# Side-chain changes in a minibinder against UPF0310 protein LDG_8052

The target was UPF0310 protein LDG_8052.

Target sequence: MKHWIAVAAAEHVRIGRAQGFMQVCHGKEVPLRRLKPNDWIVYYSPTLTFGGKDKLQVFTAIGKIKEREPYQMDMGNGFCPYRRDVLWLDSQEHSILPLLNQLDFTKNKKNWGYAFRFGLLRISEHDMQQISMAMRVNC

Starting binder sequence: DQEENDERFLEAKFYMMMFLKTQSKKRGMDPEKVMKKFQNLLAEYRKQGISAEEAYKRAHRAFYRLAAQ

Here is the predicted structure of the unmutated complex.
């Protein structure tokens, strides 16, 4: 069982959360195939909108990867992103800022935001436990 | 080579298409026409040398102006 952070603007996360899916790396298939059933996934949203200047910096959704393989969605106009179904858990959005000295991948890092540059990263079980507690997940 | 800029525009297009699909349906607009219009708009901004972030911002504002008519 692995633990992952996916990066997306909060506006986008909320679409997928409402409909029970995720997309990552602008709809690519390969990153989604790294995720296995029952892996933990959390979304980190640096901004509300793509390229926005607001510093939201919030964990916006948390869930578990479902059994279904990644699938392509034909949304028209040649726009066919890949999706993966997620059991999104009840949670509260939570800032990363209070956690920066607690998380293994951010502690002692001046440029901690660089970890998010590729849109999907693997994290430790310890870090996921810290994030889930902060988001008040009831498992 | 400007492959990084290409990736940023693919990302902008991705977010814009998801946004437009949701908003057009919500507002009773024709999503096919709106998505096509804004794909073309993003491509035009790219040709003008506008950054992906600025192109998205302009397109986002342009959508709300269109929806207000």
């Amino acid at each position: 069982m692995k633990h992952w952070i996916a990066v997306a603007a909060a506006e986008h996360v909320r679409i997928g959360r409402a409909q029970g899916f995720m997309q990552v790396c602008h709809g690519k298939e390969v990153p989604l195939r790294r995720l296995k059933p029952n892996d933990w996934i959390v979304y980190y949203s640096p901004t509300l909108t793509f390229g926005g200047k607001d510093k939201l910096q919030v964990f916006t959704a948390i869930g578990k990867i479902k059994e279904r393989e990644p699938y392509q969605m034909d949304m028209g106009n040649g726009f066919c992103p890949y999706r993966r179904d997620v059991l999104w858990l009840d949670s509260q959005e939570h800032s990363i800022l209070p956690l920066l000295n607690q998380l293994d991948f951010t502690k002692n890092k001046k440029n901690w935001g660089y970890a998010f540059r590729f849109g999907l990263l693997r994290i430790s079980e310890h870090d996921m436990q810290q994030i889930s507690m902060a988001m008040r997940v009831n498992c | 080579d400007q492959e990084e800029n290409d990736e940023r525009f693919l990302e902008a297009k991705f977010y814009m298409m998801m946004f437009l699909k949701t908003q057009s349906k919500k507002r009773g607009m024709d999503p096919e026409k709106v998505m096509k219009k804004f794909q073309n708009l993003l491509a035009e901004y790219r040709k003008q040398g506008i950054s992906a972030e600025e192109a998205y911002k302009r397109a986002h504002r342009a959508f709300y102006r269109l929806a207000a008519q």

All structures, and all judgements of whether a change strengthened, weakened or preserved binding, were computed rather than measured.

## 1. Met35 to Leu

With binder Met35 changed to Leu, predicted affinity fell far below that of the parent sequence, here the starting design. Met35, in the second helix, had rested against target Asn77 and Phe79, whereas the mutant could not be placed reliably on the target. Leucine is also hydrophobic, so methionine's reach and flexibility may have mattered.

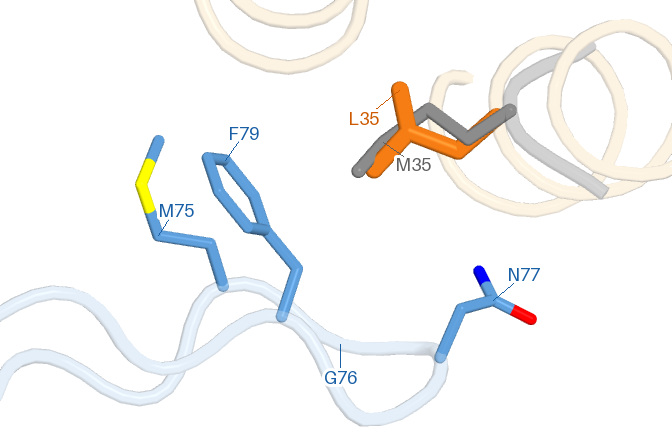
Binder Met35 (gray) changed to Leu (orange), with target Met75, Gly76, Asn77 and Phe79 in blue. Dashes in these pictures mark polar contacts in a single prediction; the text follows the consensus of the predictions, so the two can differ.

## 2. Lys13 to Tyr

Changing binder Lys13 to Tyr counted as a large loss for predicted binding. This first-helix lysine had no stable partner, while tyrosine hydrogen-bonded to the backbone of target Met75 and lay against Met75 and Phe79. However, the binder shifted, separating its Glu7 and Leu10 from their usual interactions with target His26, and its Arg8 from target Phe50. The new contacts apparently did not repay that disruption.

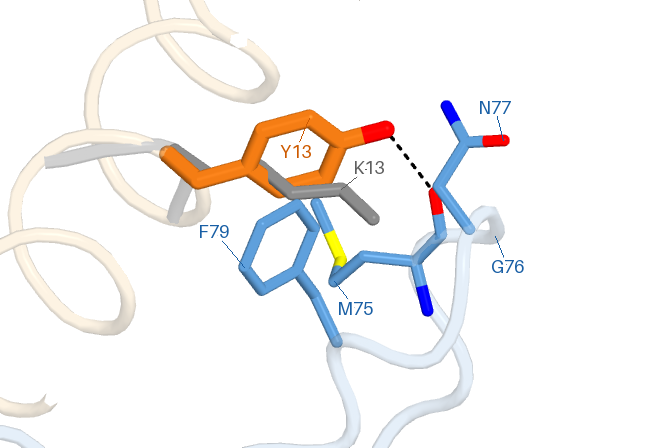
Binder Lys13 to Tyr near target Met75 and Phe79, with the old binder superimposed on the new pose.

## 3. Met17 to Ile

Here, binder Met17 to Ile sharply lowered predicted binding. Met17 had reached from the first helix to target Phe79, and with isoleucine no dependable arrangement of the complex emerged. A shorter side chain, branched close to the backbone, may have been unable to settle against the ring.

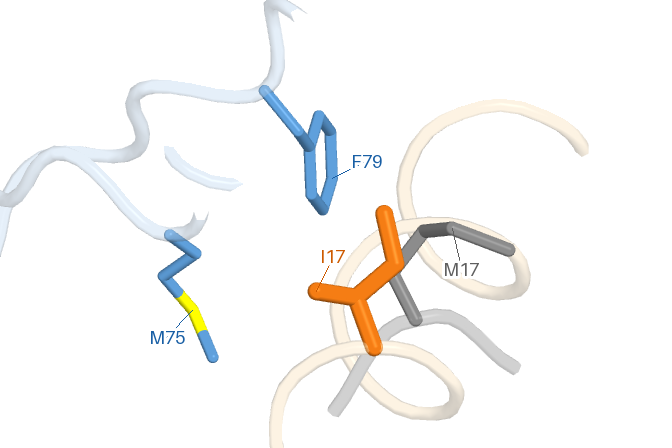
Binder Met17 to Ile beside target Met75 and Phe79.

## 4. Phe14 to Tyr

The mutant carrying binder Phe14 to Tyr had much lower predicted affinity than the parent sequence. Phe14, in the first helix, had been surrounded by target His12, Gln23, His26, Gly27 and Phe79, but the mutant's placement was uncertain. Tyrosine adds only a hydroxyl, suggesting that this site lacked either room or a hydrogen-bonding partner for it.

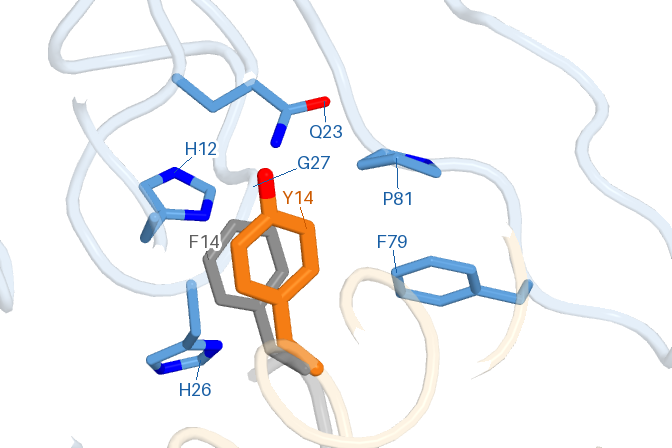
Binder Phe14 to Tyr, overlaid on the earlier pose, among target His12, Gln23, His26, Gly27 and Phe79.

## 5. Gln23 to Glu

Binder Gln23 to Glu was a gain for predicted binding, and this mutant became the parent sequence. Neither side chain at this first-helix position contacted the target consistently. Nearby, binder Met18 gained contact with target Phe21, and binder Thr22 with target Ile15. The added charge may have subtly altered how the helix sat, but no direct interaction explained the improvement.

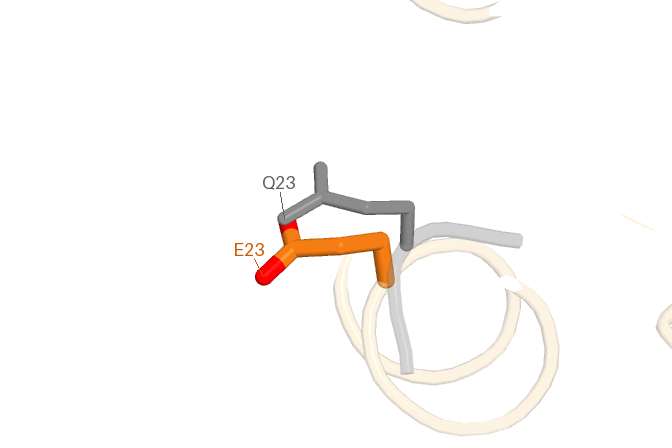
Binder Gln23 to Glu, with no target residue near enough to be shown.

## 6. Tyr15 to Arg

Changing binder Tyr15 to Arg greatly weakened predicted binding. From the first helix, Tyr15 had hydrogen-bonded to the backbone of target Ala9 and nestled among Ala9, His12 and Phe50. The mutant yielded no trustworthy bound structure. Arginine can donate hydrogen bonds, but its flexible, charged chain was probably a poor substitute for the ring.

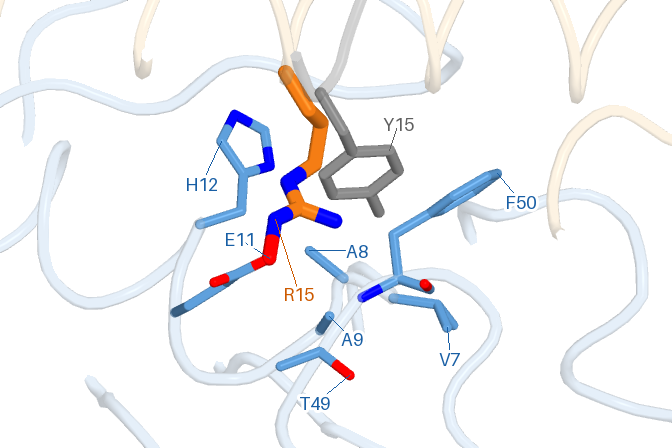
Binder Tyr15 to Arg, with target residues including Ala9, Glu11, His12 and Phe50.

## 7. His60 to Arg

With binder His60 changed to Arg, predicted affinity increased relative to the parent sequence. His60, in the third helix, had hydrogen-bonded to target Glu11, and arginine turned this into a salt bridge. Its sustained positive charge plausibly suited the carboxylate better than a largely neutral histidine. Elsewhere, binder Met35 gained contact with target Asn77, while binder Met18 lost target Phe21. Arg60 was carried forward alongside Glu23 in the new parent sequence.

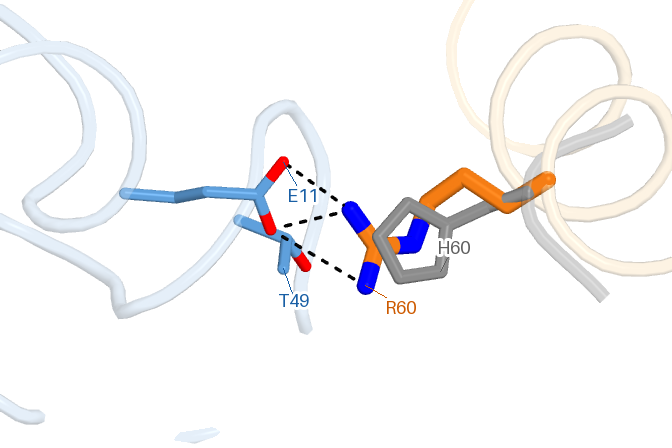
Binder His60 to Arg beside target Glu11 and Thr49.

## 8. Tyr15 to Phe

Binder Tyr15 to Phe amounted to a major setback for predicted binding. The ring still met target His12 and Phe50, but both the packing against target Ala9 and the hydrogen bond to its backbone disappeared. Since only the hydroxyl had been removed, that bond appeared to be an important anchor.

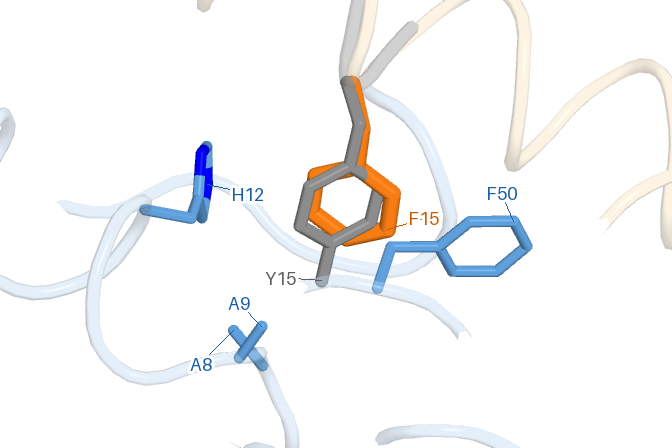
Binder Tyr15 to Phe among target Ala8, Ala9, His12 and Phe50.

## 9. Glu32 to Lys

Here, binder Glu32 to Lys kept predicted binding about steady, and the change was not retained. The second-helix glutamate had only grazed target Met75, Gly76 and Asn77, and lysine brushed Asn77 alone. Tolerance of a charge reversal suggested that this side chain contributed little.

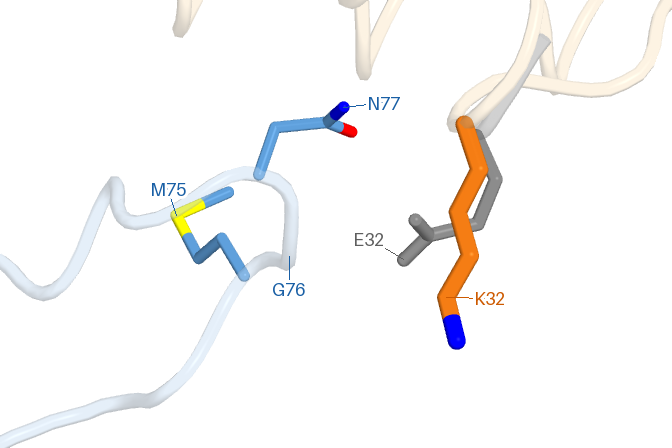
Binder Glu32 to Lys near target Met75, Gly76 and Asn77.

## 10. Met18 to Leu

In the mutant with binder Met18 changed to Leu, predicted affinity decreased relative to the parent sequence. Both side chains reached target His12, Met75 and Phe79 from the first helix, and the mutant even gained a hydrogen bond between the backbone of binder Glu32 and target Asn77. The contacts therefore did not explain the loss, although unbranched methionine may have fitted more closely.

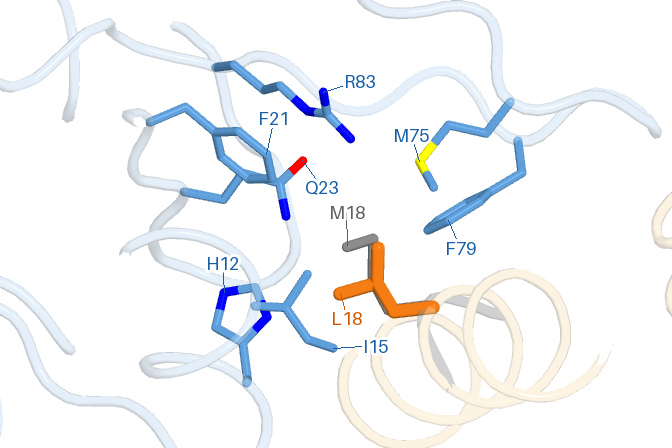
Binder Met18 to Leu, with target residues including His12, Ile15, Phe21, Met75 and Phe79.

## 11. Thr22 to Phe

Binder Thr22 to Phe was essentially neutral for predicted binding and was not adopted. Either residue at this first-helix position lay against target Ile15, and in the mutant binder Tyr15 also touched target Glu11. The site seemed to accommodate a larger hydrophobic group without rewarding it.

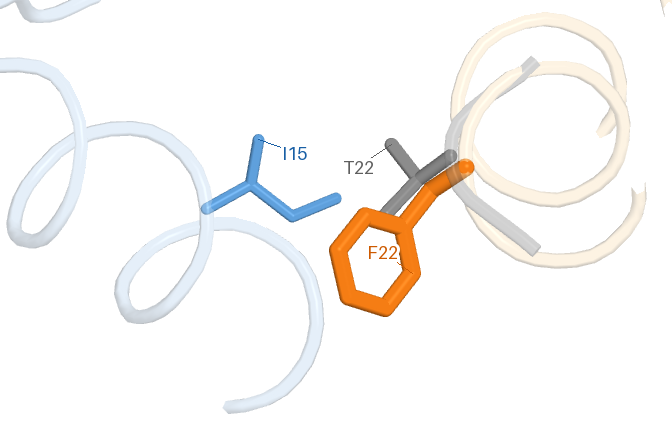
Binder Thr22 to Phe beside target Ile15.

## 12. Glu32 to Ser

Changing binder Glu32 to Ser left predicted binding roughly unchanged, so the parent sequence stood. Glutamate's glancing contacts with target Met75, Gly76 and Asn77 narrowed to a faint one with Asn77. Acidic, basic and small polar residues had now performed alike here, consistent with a peripheral position.

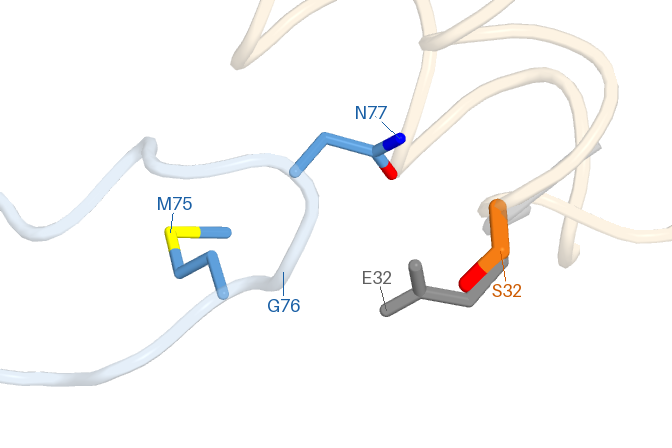
Binder Glu32 to Ser near target Met75, Gly76 and Asn77.

## 13. Ala12 to Phe

With binder Ala12 changed to Phe, predicted affinity dropped far below that of the parent sequence. This first-helix position contacted target Phe50 before and after, but Phe50 exchanged binder Glu53 for Ala52 as a neighbour. Binder Gln39 also gained a hydrogen bond to the backbone of target Asn77. The bulky ring may have crowded the space that alanine left for target Phe50.

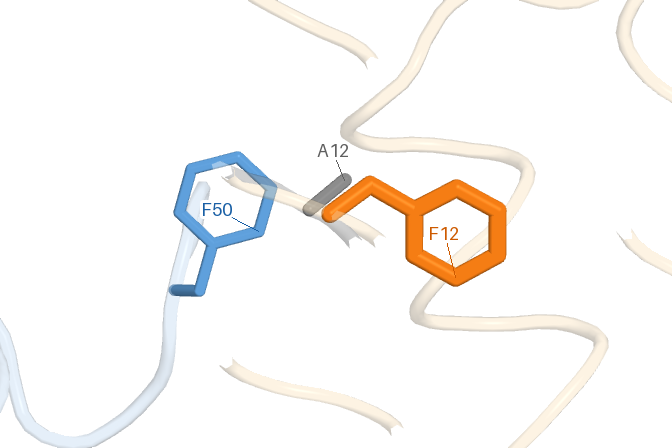
Binder Ala12 to Phe beside target Phe50.

## 14. Lys36 to Asn

Binder Lys36 to Asn ranked as a heavy loss for predicted binding. The second-helix lysine had made only marginal contact with target Asn77, and asparagine had no persistent partner on the target. So small a difference in contacts did not account for so large an effect.

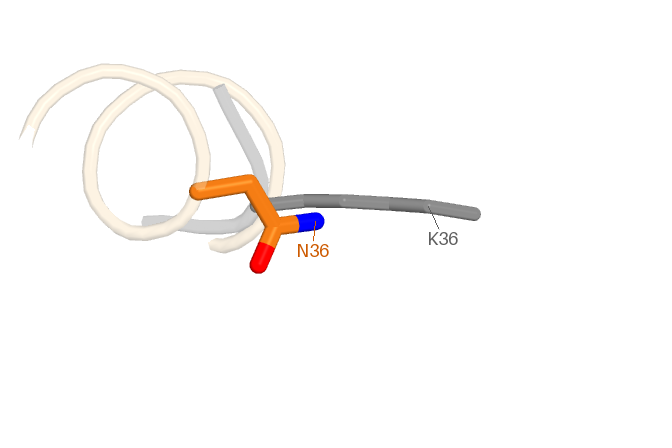
Binder Lys36 to Asn, with the old binder superimposed on the new pose and no target residue near enough to be shown.

## 15. Lys36 to Arg

Here, binder Lys36 to Arg held predicted binding about level and was not carried forward. Like lysine, arginine only skimmed target Asn77. Together with the asparagine mutant, this suggested that length, positive charge or a preference for helical structure mattered, although the mutants could not separate these possibilities.

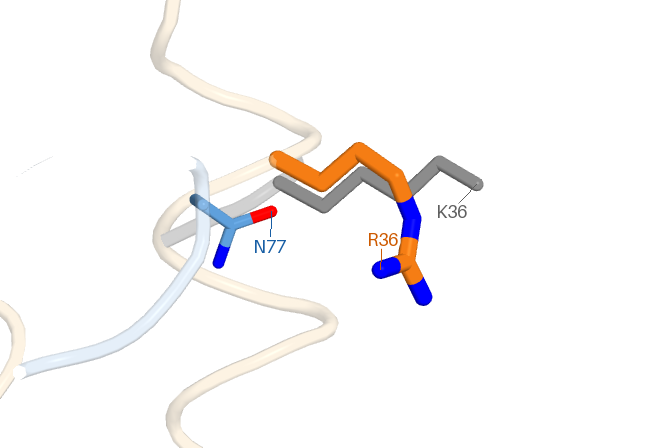
Binder Lys36 to Arg near target Asn77.

## 16. Phe14 to Ala

The mutant bearing binder Phe14 to Ala had far lower predicted affinity than the parent sequence. Of the ring's target partners, His12, Gln23, His26, Gly27 and Phe79, alanine kept only Phe79. The binder also moved, with its Arg8 leaving target Phe50 for His26, and its Glu7 and Leu10 losing their hold on His26. Alongside the tyrosine result, this implied a site closely matched to phenylalanine.

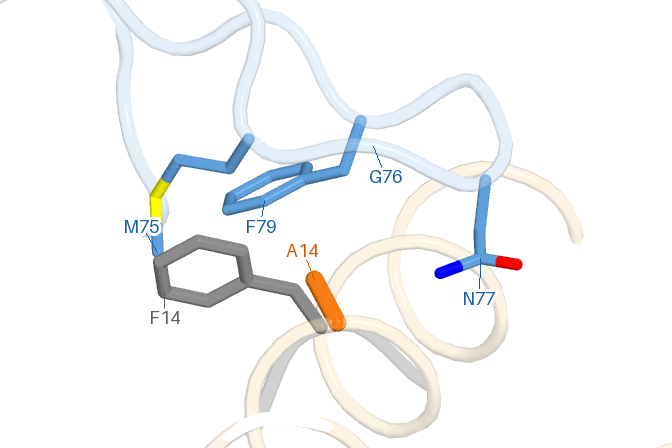
Binder Phe14 to Ala near target Met75, Gly76, Asn77 and Phe79, with the old binder superimposed on the new pose.

## 17. Glu53 to Tyr

Binder Glu53 to Tyr was strongly unfavorable for predicted binding. Glu53, in the third helix, had lain along target Phe50 and Gly51, whereas the mutant could not be positioned with confidence. A rigid aromatic ring may have been too bulky beside this loop, although loss of the charge could also have contributed.

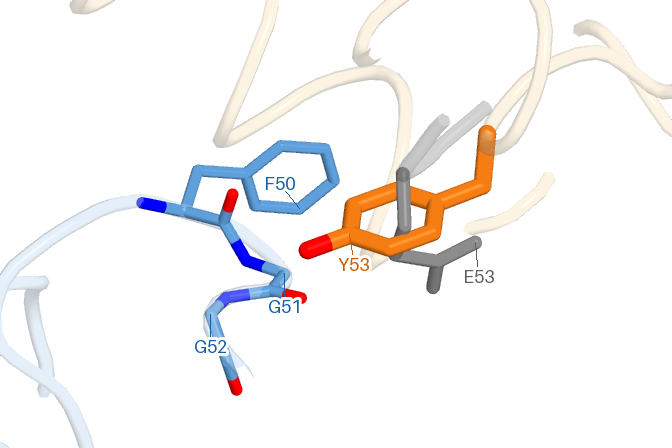
Binder Glu53 to Tyr, overlaid on the earlier pose, beside target Phe50, Gly51 and Gly52.

## 18. Tyr15 to Trp

Changing binder Tyr15 to Trp lowered predicted binding steeply. Tryptophan retained target His12 and Phe50 and reached Ala8, but lost Ala9 and the backbone hydrogen bond. Binder Phe14 and Met18 both parted from target His12, and Phe14 gained target Pro81. The larger ring seemed to disturb its neighbours while failing, like phenylalanine, to replace the hydroxyl.

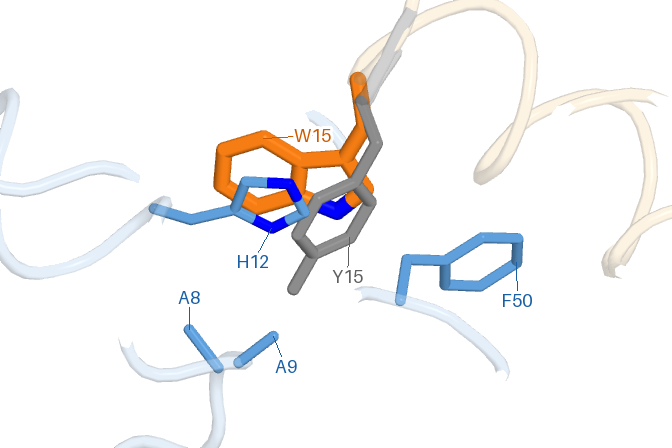
Binder Tyr15 to Trp among target Ala8, Ala9, His12 and Phe50.

## 19. Glu11 to Ile

With binder Glu11 changed to Ile, predicted affinity approximately matched that of the parent sequence, which was kept. Both side chains contacted target His26 and Phe50 from the first helix. This position therefore appeared to supply packing surface, with little need for a charge.

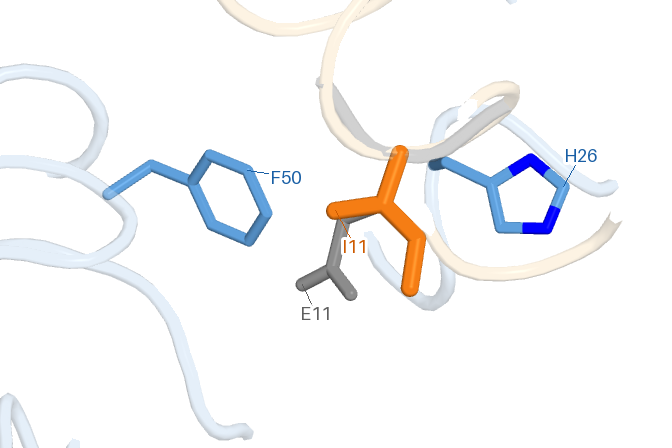
Binder Glu11 to Ile beside target His26 and Phe50.

## The final design and what the predictions favored

The best design overall combined Gln23 to Glu with His60 to Arg. It was predicted to bind far better than the starting design, and its interface was modelled with confidence.

Final binder sequence: DQEENDERFLEAKFYMMMFLKTESKKRGMDPEKVMKKFQNLLAEYRKQGISAEEAYKRARRAFYRLAAQ

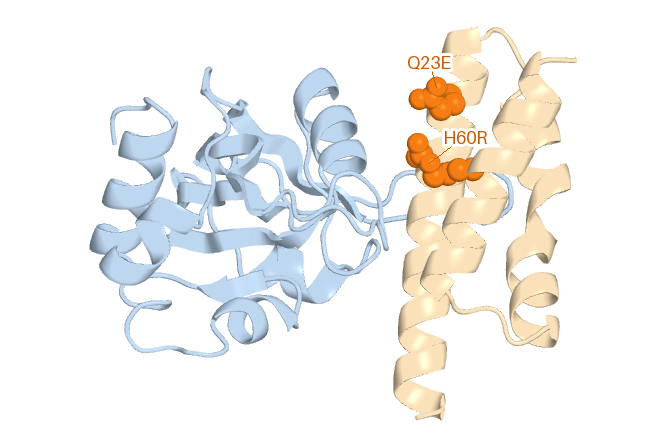
The final complex, with the target pale blue, the binder pale orange and the side chains that differ from the start as orange spheres.

The predictions favored an interface centred on the binder's first helix. Position 14 needed phenylalanine among target His12, Gln23, His26, Gly27 and Phe79, and position 15 needed tyrosine, with its ring against target His12 and Phe50 and its hydroxyl bonded to the Ala9 backbone. Flexible methionines at binder positions 17, 18 and 35, gathered around target Phe79, each outperformed the branched replacement tried.

Around this core, the predictions favored binder Arg60 opposite target Glu11, glutamate at binder position 23, and a long, basic residue at position 36, the last two for reasons that direct contacts did not reveal. Binder positions 11, 22 and 32 tolerated the changes tested. The changes to avoid were resizing either central aromatic residue, introducing bulky rings at binder positions 12 or 53 beside target Phe50, and gaining new contacts at the cost of the established ones with target His26 and Phe50.